# Design review: a nanobody against a FeoA family protein

The target is a FeoA family protein from Tepidibacter, possibly a single domain of it. The site spans strands, helices and loops, with exposed leucines among polar and charged residues.

Target sequence: MQTTLKDLDIEKKCIVIGLLNDGISRRRMLDLGIVPGALIEGIRKSPLGEPKLYKIKGALIALRKEETVNILVKIVEK

Starting nanobody (VHH): QVQLVESGGGLVQAGGSLRLSCAASGSISSIGKNGWYRQAPGKQRELVATINSFGDTGYADSVKGRFTISRDNAKNTVYLQMNSLKPEDTAVYYCRHIELRNLRLYDYWGQGTQVTVSS

Predicted starting complex, target first:
Amino acid sequence: MQTTLKDLDIEKKCIVIGLLNDGISRRRMLDLGIVPGALIEGIRKSPLGEPKLYKIKGALIALRKEETVNILVKIVEK
Amino acid sequence: QVQLVESGGGLVQAGGSLRLSCAASGSISSIGKNGWYRQAPGKQRELVATINSFGDTGYADSVKGRFTISRDNAKNTVYLQMNSLKPEDTAVYYCRHIELRNLRLYDYWGQGTQVTVSS
Repeated sequence: MQTTLKDLDIEKKCIVIGLLNDGISRRRMLDLGIVPGALIEGIRKSPLGEPKLYKIKGALIALRKEETVNILVKIVEK
Repeated sequence: QVQLVESGGGLVQAGGSLRLSCAASGSISSIGKNGWYRQAPGKQRELVATINSFGDTGYADSVKGRFTISRDNAKNTVYLQMNSLKPEDTAVYYCRHIELRNLRLYDYWGQGTQVTVSS
């Protein structure tokens, strides 16, 4: 169902629906390839739980909760 | 169409408290976020606090521990509780609502409310 990237579990995938980011943060997300239709996979989290590591367009990107709560996704089942 | 109306601003002594309200009218999407921004004279508008439809909050470092954002969904109203106010908090405070509707991002701003903190 629809949620934010914050809730994507490790080894799960999601499809980006849209971004609530604005300003510099929005530009940074777009530059990382985080656009509607993009596939994102949760890879791992740091020992403290943040940031989390995601695979986006073949790159490993660390994102913090402050960023991922603005990235709307649909979890890919199976 | 959404209209946002801020209230609760005014003059307060340093150390005091104020509670800002942002009432939204019109049709509101269930997916979005709200924020409070402020702009002091001669400075750029800066983010103060955010809350999304899932209850996640965020704060600027300068206000952490002193300000609290909350939402009353029944009243379509977002609040900013401002405690331990400092003269540096003096600014016009703007309410913002961003929502995703039909794959499009809609961005709404209120008119602003003045907060003045005297030393």

All structures are computed, and each outcome reflects a prediction about the interface, not a measured affinity. Numbering is sequential along each chain and follows no antibody scheme.

In the starting model, the binder's I31 and L100 rest on target L72, K33 and L105 meet target L20, and R96 forms a salt bridge with target D22. Each step makes replacements in the incumbent, the best design so far. Residues belong to the binder unless marked as the target's.

## 1. N52S+D56I

In CDR2, N52 hydrogen-bonds to the backbone of target V69, while D56 touches that valine and forms a salt bridge with target K6. Computed binding goes down, and the starting design stays. The variant cannot be placed reliably on the target. Losing both polar links may be responsible, but their effects cannot be separated.

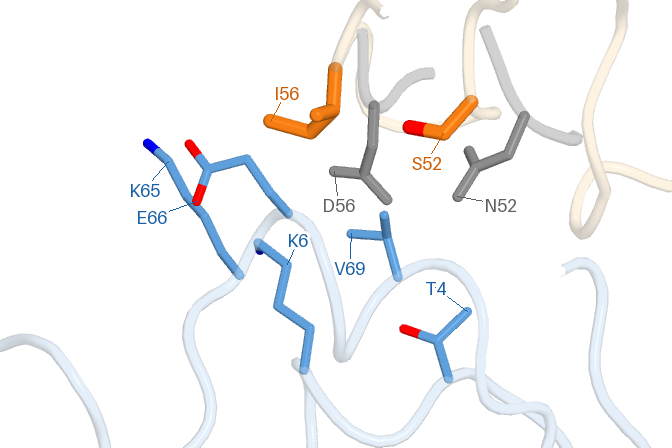
N52S+D56I near target K6 and V69, with old side chains gray, new ones orange and target residues blue. The close-ups each come from a single predicted structure, whose polar contacts are dashed; some don't hold up in repeat predictions, and the text doesn't count them.

## 2. G58V+L103N

Neither G58 in CDR2 nor L103 in CDR3 has a consistent target contact. Computed binding goes up sharply, and this design becomes the incumbent. V58 lies against target E66, N103 grazes target I17, and the T57 backbone gains a hydrogen bond to target K65. Valine plausibly fills space that glycine leaves empty, though neither replacement is tested alone.

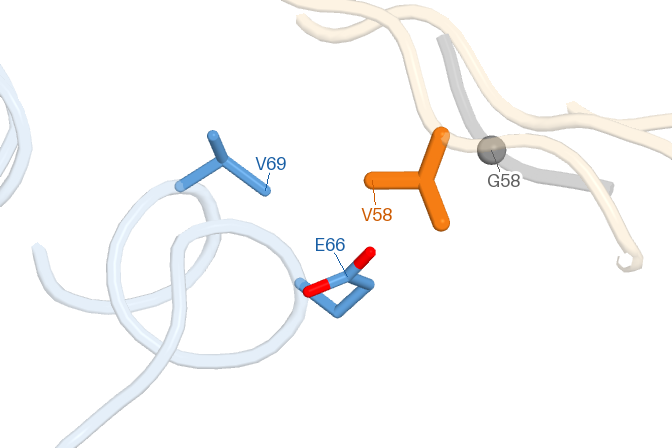
G58V beside target E66 and V69.

## 3. F54L+D56E

F54 in CDR2 covers target Q2, T3, T4 and L72, and D56 pairs with target K6. Predicted binding is essentially unchanged, so the incumbent stays. L54 keeps only target T3. E56 trades the salt bridge for a hydrogen bond to target T4 and approaches the like-charged target D7. Gains elsewhere may compensate: K33 and I98 reach target D22, and L100 meets target G18.

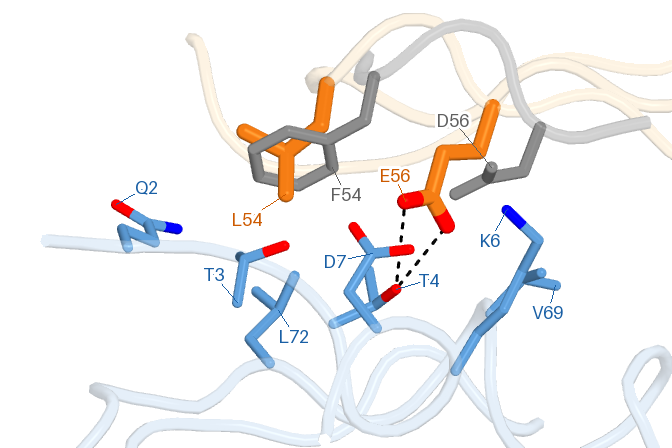
F54L+D56E with target T3, T4, K6 and D7.

## 4. F54L

This step removes only the ring that covers target Q2, T3, T4 and L72. Computed binding holds level, and the replacement is not kept. L54 again touches just target T3, with the same gains elsewhere at target D22 and G18. The ring's broader coverage appears dispensable.

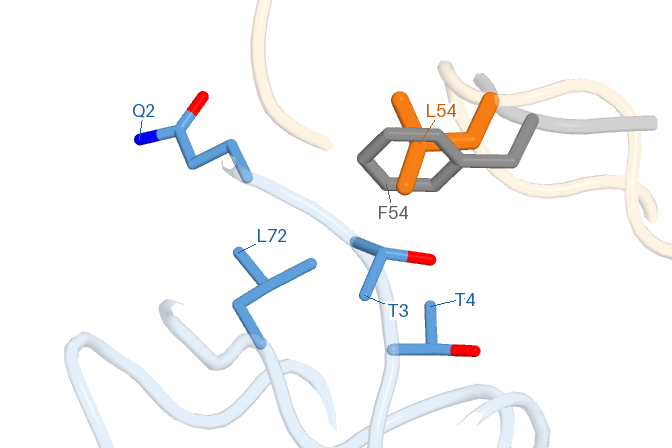
F54L with target Q2, T3, T4 and L72.

## 5. L105I

L105 in CDR3 sits against target L20 and R26. The variant is expected to be a weaker binder and is dropped. I105 only skims target L19 and L20, although I31 settles onto target L72. Isoleucine is similarly hydrophobic but branches nearer the backbone, so the likely problem is shape.

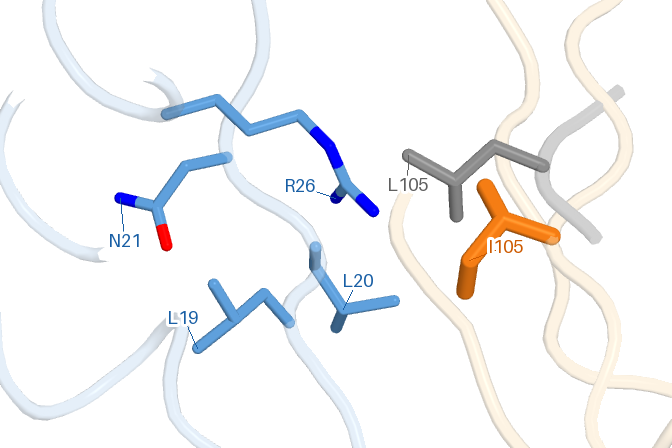
L105I among target L19, L20 and R26.

## 6. K33R

K33 in CDR1 lies along target L20 and hydrogen-bonds to target N70. With arginine, computed binding goes down, so lysine stays. R33 bonds to target N70 and the target L20 backbone and forms a salt bridge with target D22, while I31, I98 and L100 gain contacts. These additions do not explain the decline. The broader guanidinium group may fit less well beside target L20, where side-chain packing is lost.

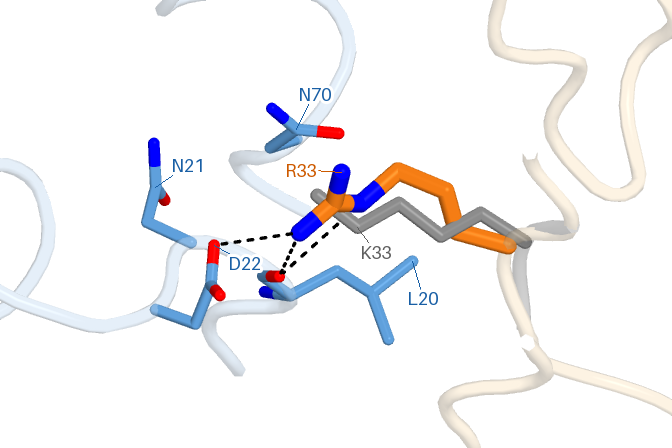
K33R with target L20, D22 and N70.

## 7. G32N

G32 in CDR1 makes only glancing contact with target L20. The replacement leaves computed binding about where it was, and the incumbent stands. N32 is just as marginal a contact, suggesting that its amide finds no partner on the target. The gains at target D22 and G18 from step 4 recur without evident benefit.

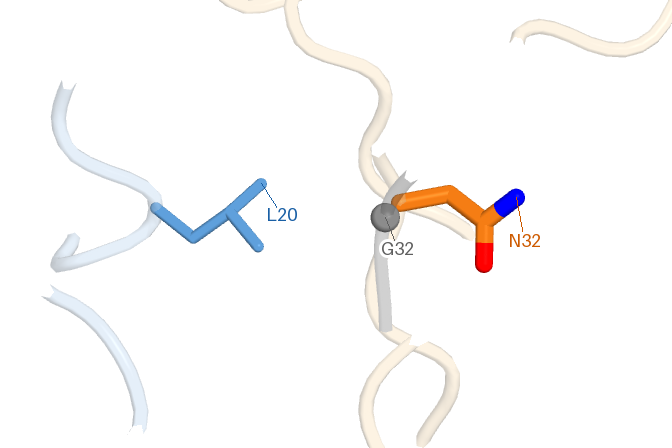
G32N next to target L20.

## 8. F54Y

Tyrosine adds a hydroxyl to the ring lying over target Q2, T3, T4 and L72. No real change in binding is predicted, and F54 remains. Y54 contacts target T3 and T4, while I98 and L100 gain contacts. This fairly polar patch seems to accept several kinds of bulky side chain.

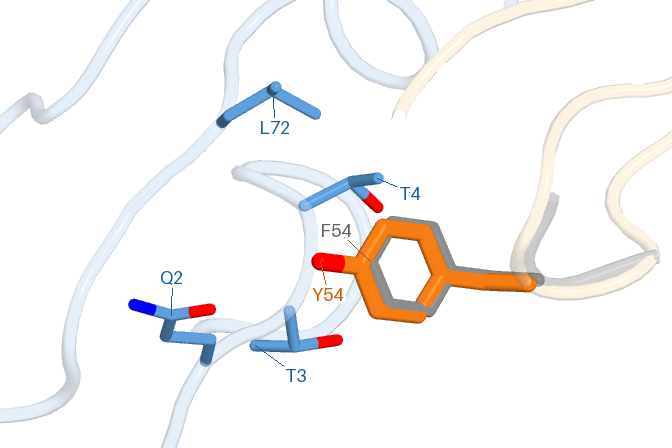
F54Y with target Q2, T3, T4 and L72.

## 9. K33R+L100Y

K33 engages target L20 and N70, while L100 in CDR3 only brushes target L20 and L72. Computed binding falls, and both replacements are discarded. R33 repeats its step 6 contacts. Y100 hydrogen-bonds to the backbone of target I17 and rests on target G18 and L72. Arginine alone could account for the loss; tyrosine does not rescue it.

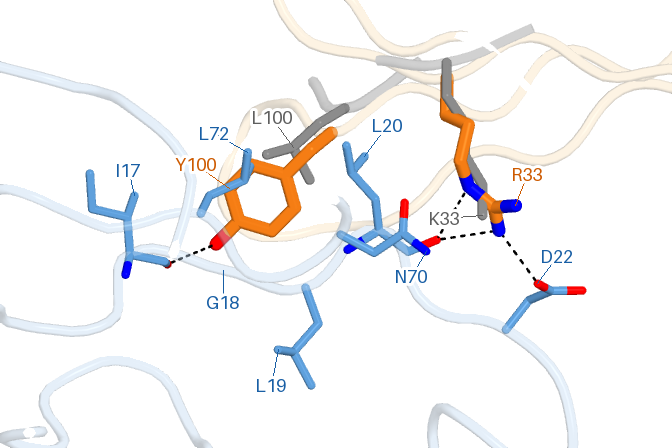
K33R+L100Y with target I17, G18, L20, D22, N70 and L72.

## 10. D56E+V58I

D56 contacts target K6 and V69, and V58 contacts target E66. The variant is expected to bind about as well as the incumbent, which stays. E56 keeps the salt bridge and bonds to target T4, but nears target D7. I58 spreads across target K65, E66 and V69, and the T57 backbone bond disappears. Gains and losses may cancel in this conservative pair.

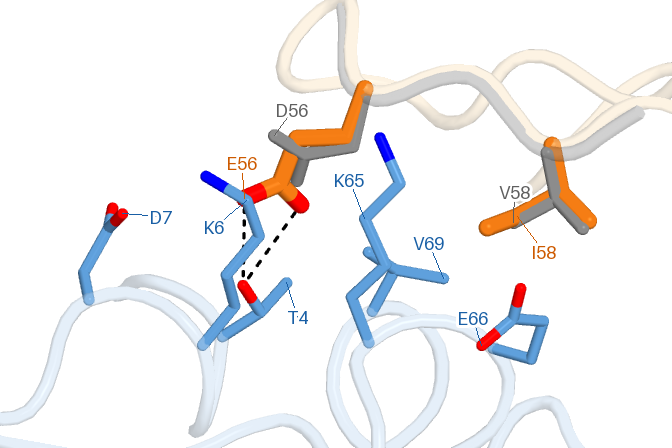
D56E+V58I with target K6, D7, K65, E66 and V69.

## 11. V58Y

An aromatic ring replaces the valine lying against target E66. Computed binding drops steeply, so valine is retained. Y58 still meets target E66, but the T57 bond to target K65 is lost. Step 10 loses that bond without a net penalty, so the likelier cause is a ring too large for this position.

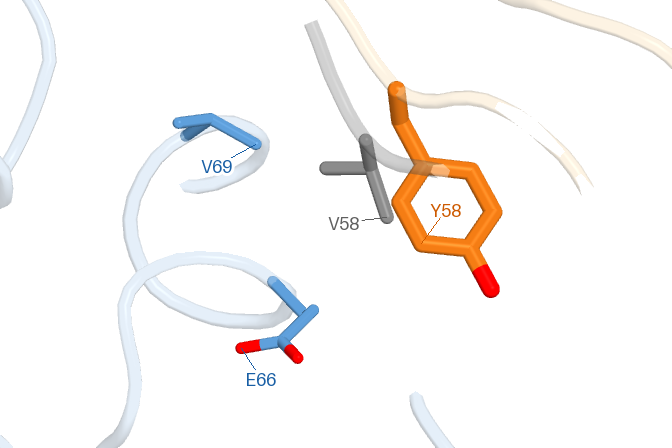
V58Y beside target E66 and V69.

## 12. I31N+L100I

In the incumbent, I31 of CDR1 lightly touches target Q2 and L72, and L100 grazes target L20 and L72. A weaker binder is predicted, and the pair is set aside. N31 hydrogen-bonds to target Q2 and contacts target L72, while I100 lies along target G18, L19 and L20. The fuller contacts leave the result unexplained, although placing a polar amide against leucine may carry a cost.

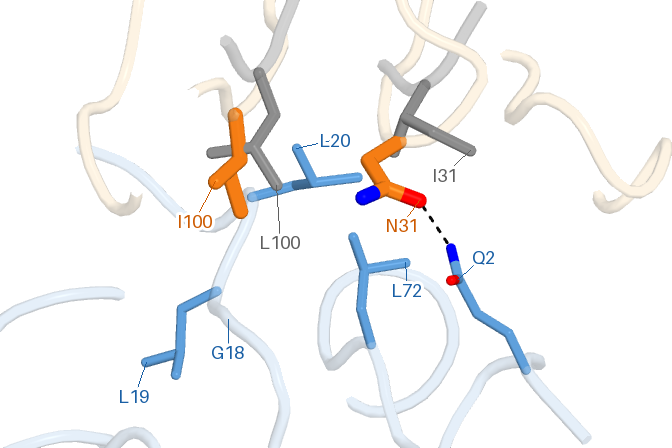
I31N+L100I with target Q2, G18, L19, L20 and L72.

## 13. G32R+V58L

G32 is at the fringe of target L20, and V58 rests on target E66. Computed binding goes down, leaving the incumbent in place. R32 bonds to target Q2 and lies over target L20 and L72; L58 reaches target E66 and V69. Either could be at fault: arginine may crowd the leucines, or position 58 may prefer the β-branching of valine and isoleucine.

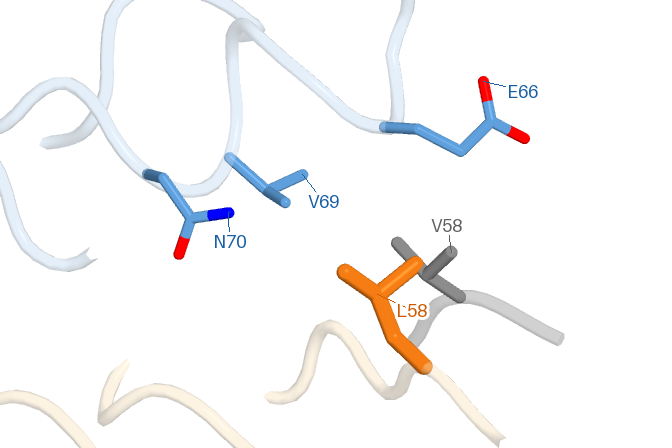
V58L with target E66, V69 and N70.

## 14. K33R+L105V

Both original residues contact target L20, with K33 also reaching target N70 and L105 reaching target R26. This variant is expected to be a much weaker binder and is rejected. R33 behaves as before, and V105 scarcely reaches target L19 and R26. The loss exceeds that of K33R alone, which suggests, as in step 5, that leucine's reach matters.

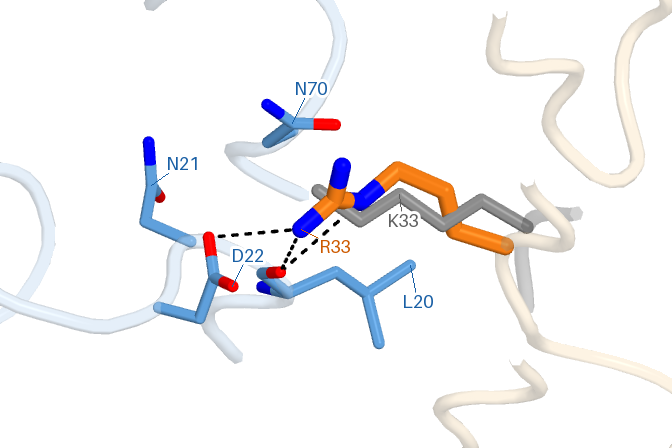
K33R near target L20, N21, D22 and N70.

## 15. D56W+L105V

D56 sits by target K6 and V69, and L105 spans target L20 and R26. Computed binding goes far down, and neither replacement is kept. The modelled complex is too uncertain to assign contacts. Shortening L105 probably hurts again, and tryptophan may be too bulky, but their shares are unknown.

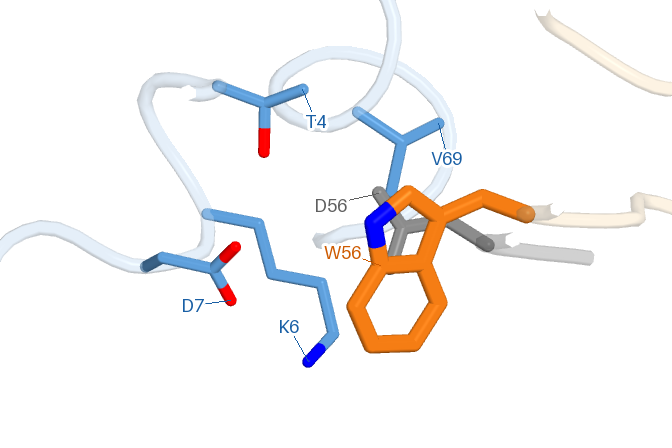
D56W with target T4, K6, D7 and V69.

## 16. D56G

Glycine removes the side chain that touches target V69 and pairs with target K6. Computed binding goes up, making this the incumbent. G56 has only slight contact with target V69. N52 gains target L20 and a hydrogen bond to target N70, while K33 trades its own bond to that residue for a salt bridge with target D22. The T57 bond and F54's contact with target Q2 disappear. A smaller, more flexible residue may let CDR2 settle more favorably.

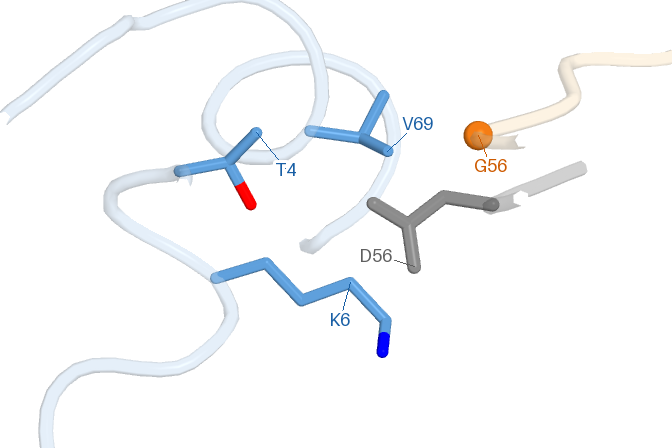
D56G with target T4, K6 and V69.

## 17. G32N+F54L

G32 skims target L20, and F54 now rests on target T4 and L72. The variant is expected to be a stronger binder, and both replacements are kept. N32 remains marginal, and L54 covers target T3, T4 and L72, while N52 and L100 lose their packing against target L20. Each replacement is neutral alone in the earlier incumbent, so the gain may depend on their pairing or on G56.

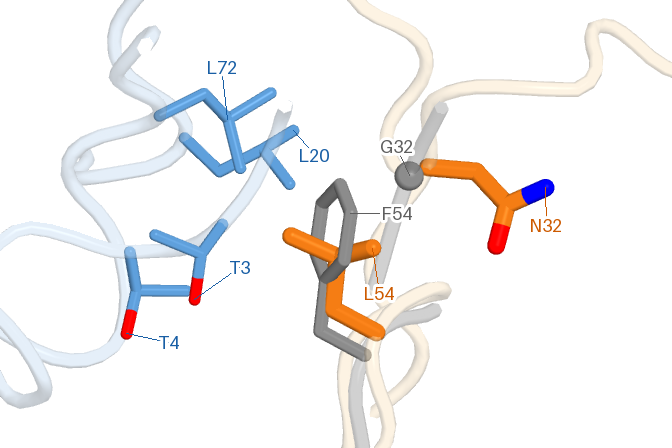
G32N+F54L with target T3, T4, L20 and L72.

## The best design and what the target favors

The best design comes from step 17 and carries G32N+F54L+D56G+G58V+L103N. Its interface is confidently modelled, and its computed binding is far above that of the starting nanobody.

Final sequence: QVQLVESGGGLVQAGGSLRLSCAASGSISSINKNGWYRQAPGKQRELVATINSLGGTVYADSVKGRFTISRDNAKNTVYLQMNSLKPEDTAVYYCRHIELRNNRLYDYWGQGTQVTVSS

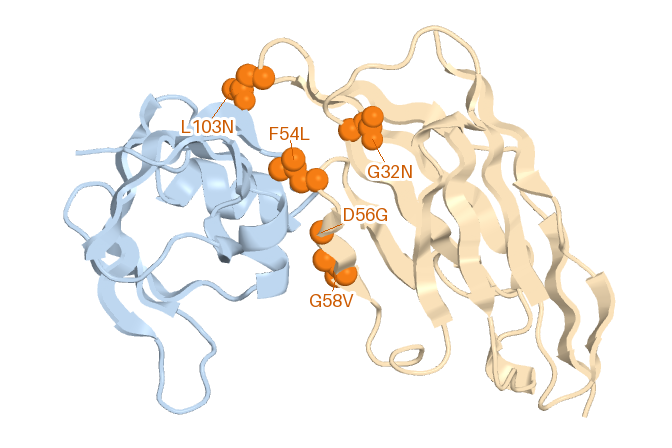
The final complex, with the target pale blue, the binder pale orange and side chains that differ from the start as orange spheres.

The predictions favor hydrophobic cover over target L20 and L72, supplied by I31, L54 and L105, with polar anchors alongside. K33 and R96 offer positive charge to target D22, and N52 hydrogen-bonds to target N70 and the target V69 backbone. In CDR3, I98 meets target D22 and L100 meets target G18, while N103 touches target P36 and bonds through its backbone to target R26.

The clearest predicted preferences are lysine at 33, leucine at 105, glycine at 56 and a compact β-branched residue at 58. Position 54 tolerates leucine or an aromatic ring, with leucine favored in combination with N32 and G56. The models disfavor arginine at 33, β-branched residues at 105 and tyrosine at 58; hydrophobic bulk at 56 is suspect but appears only in pairs. Extra contacts alone are a poor guide here: several variants gain them as computed binding falls, and the best design does without the salt bridge to target K6.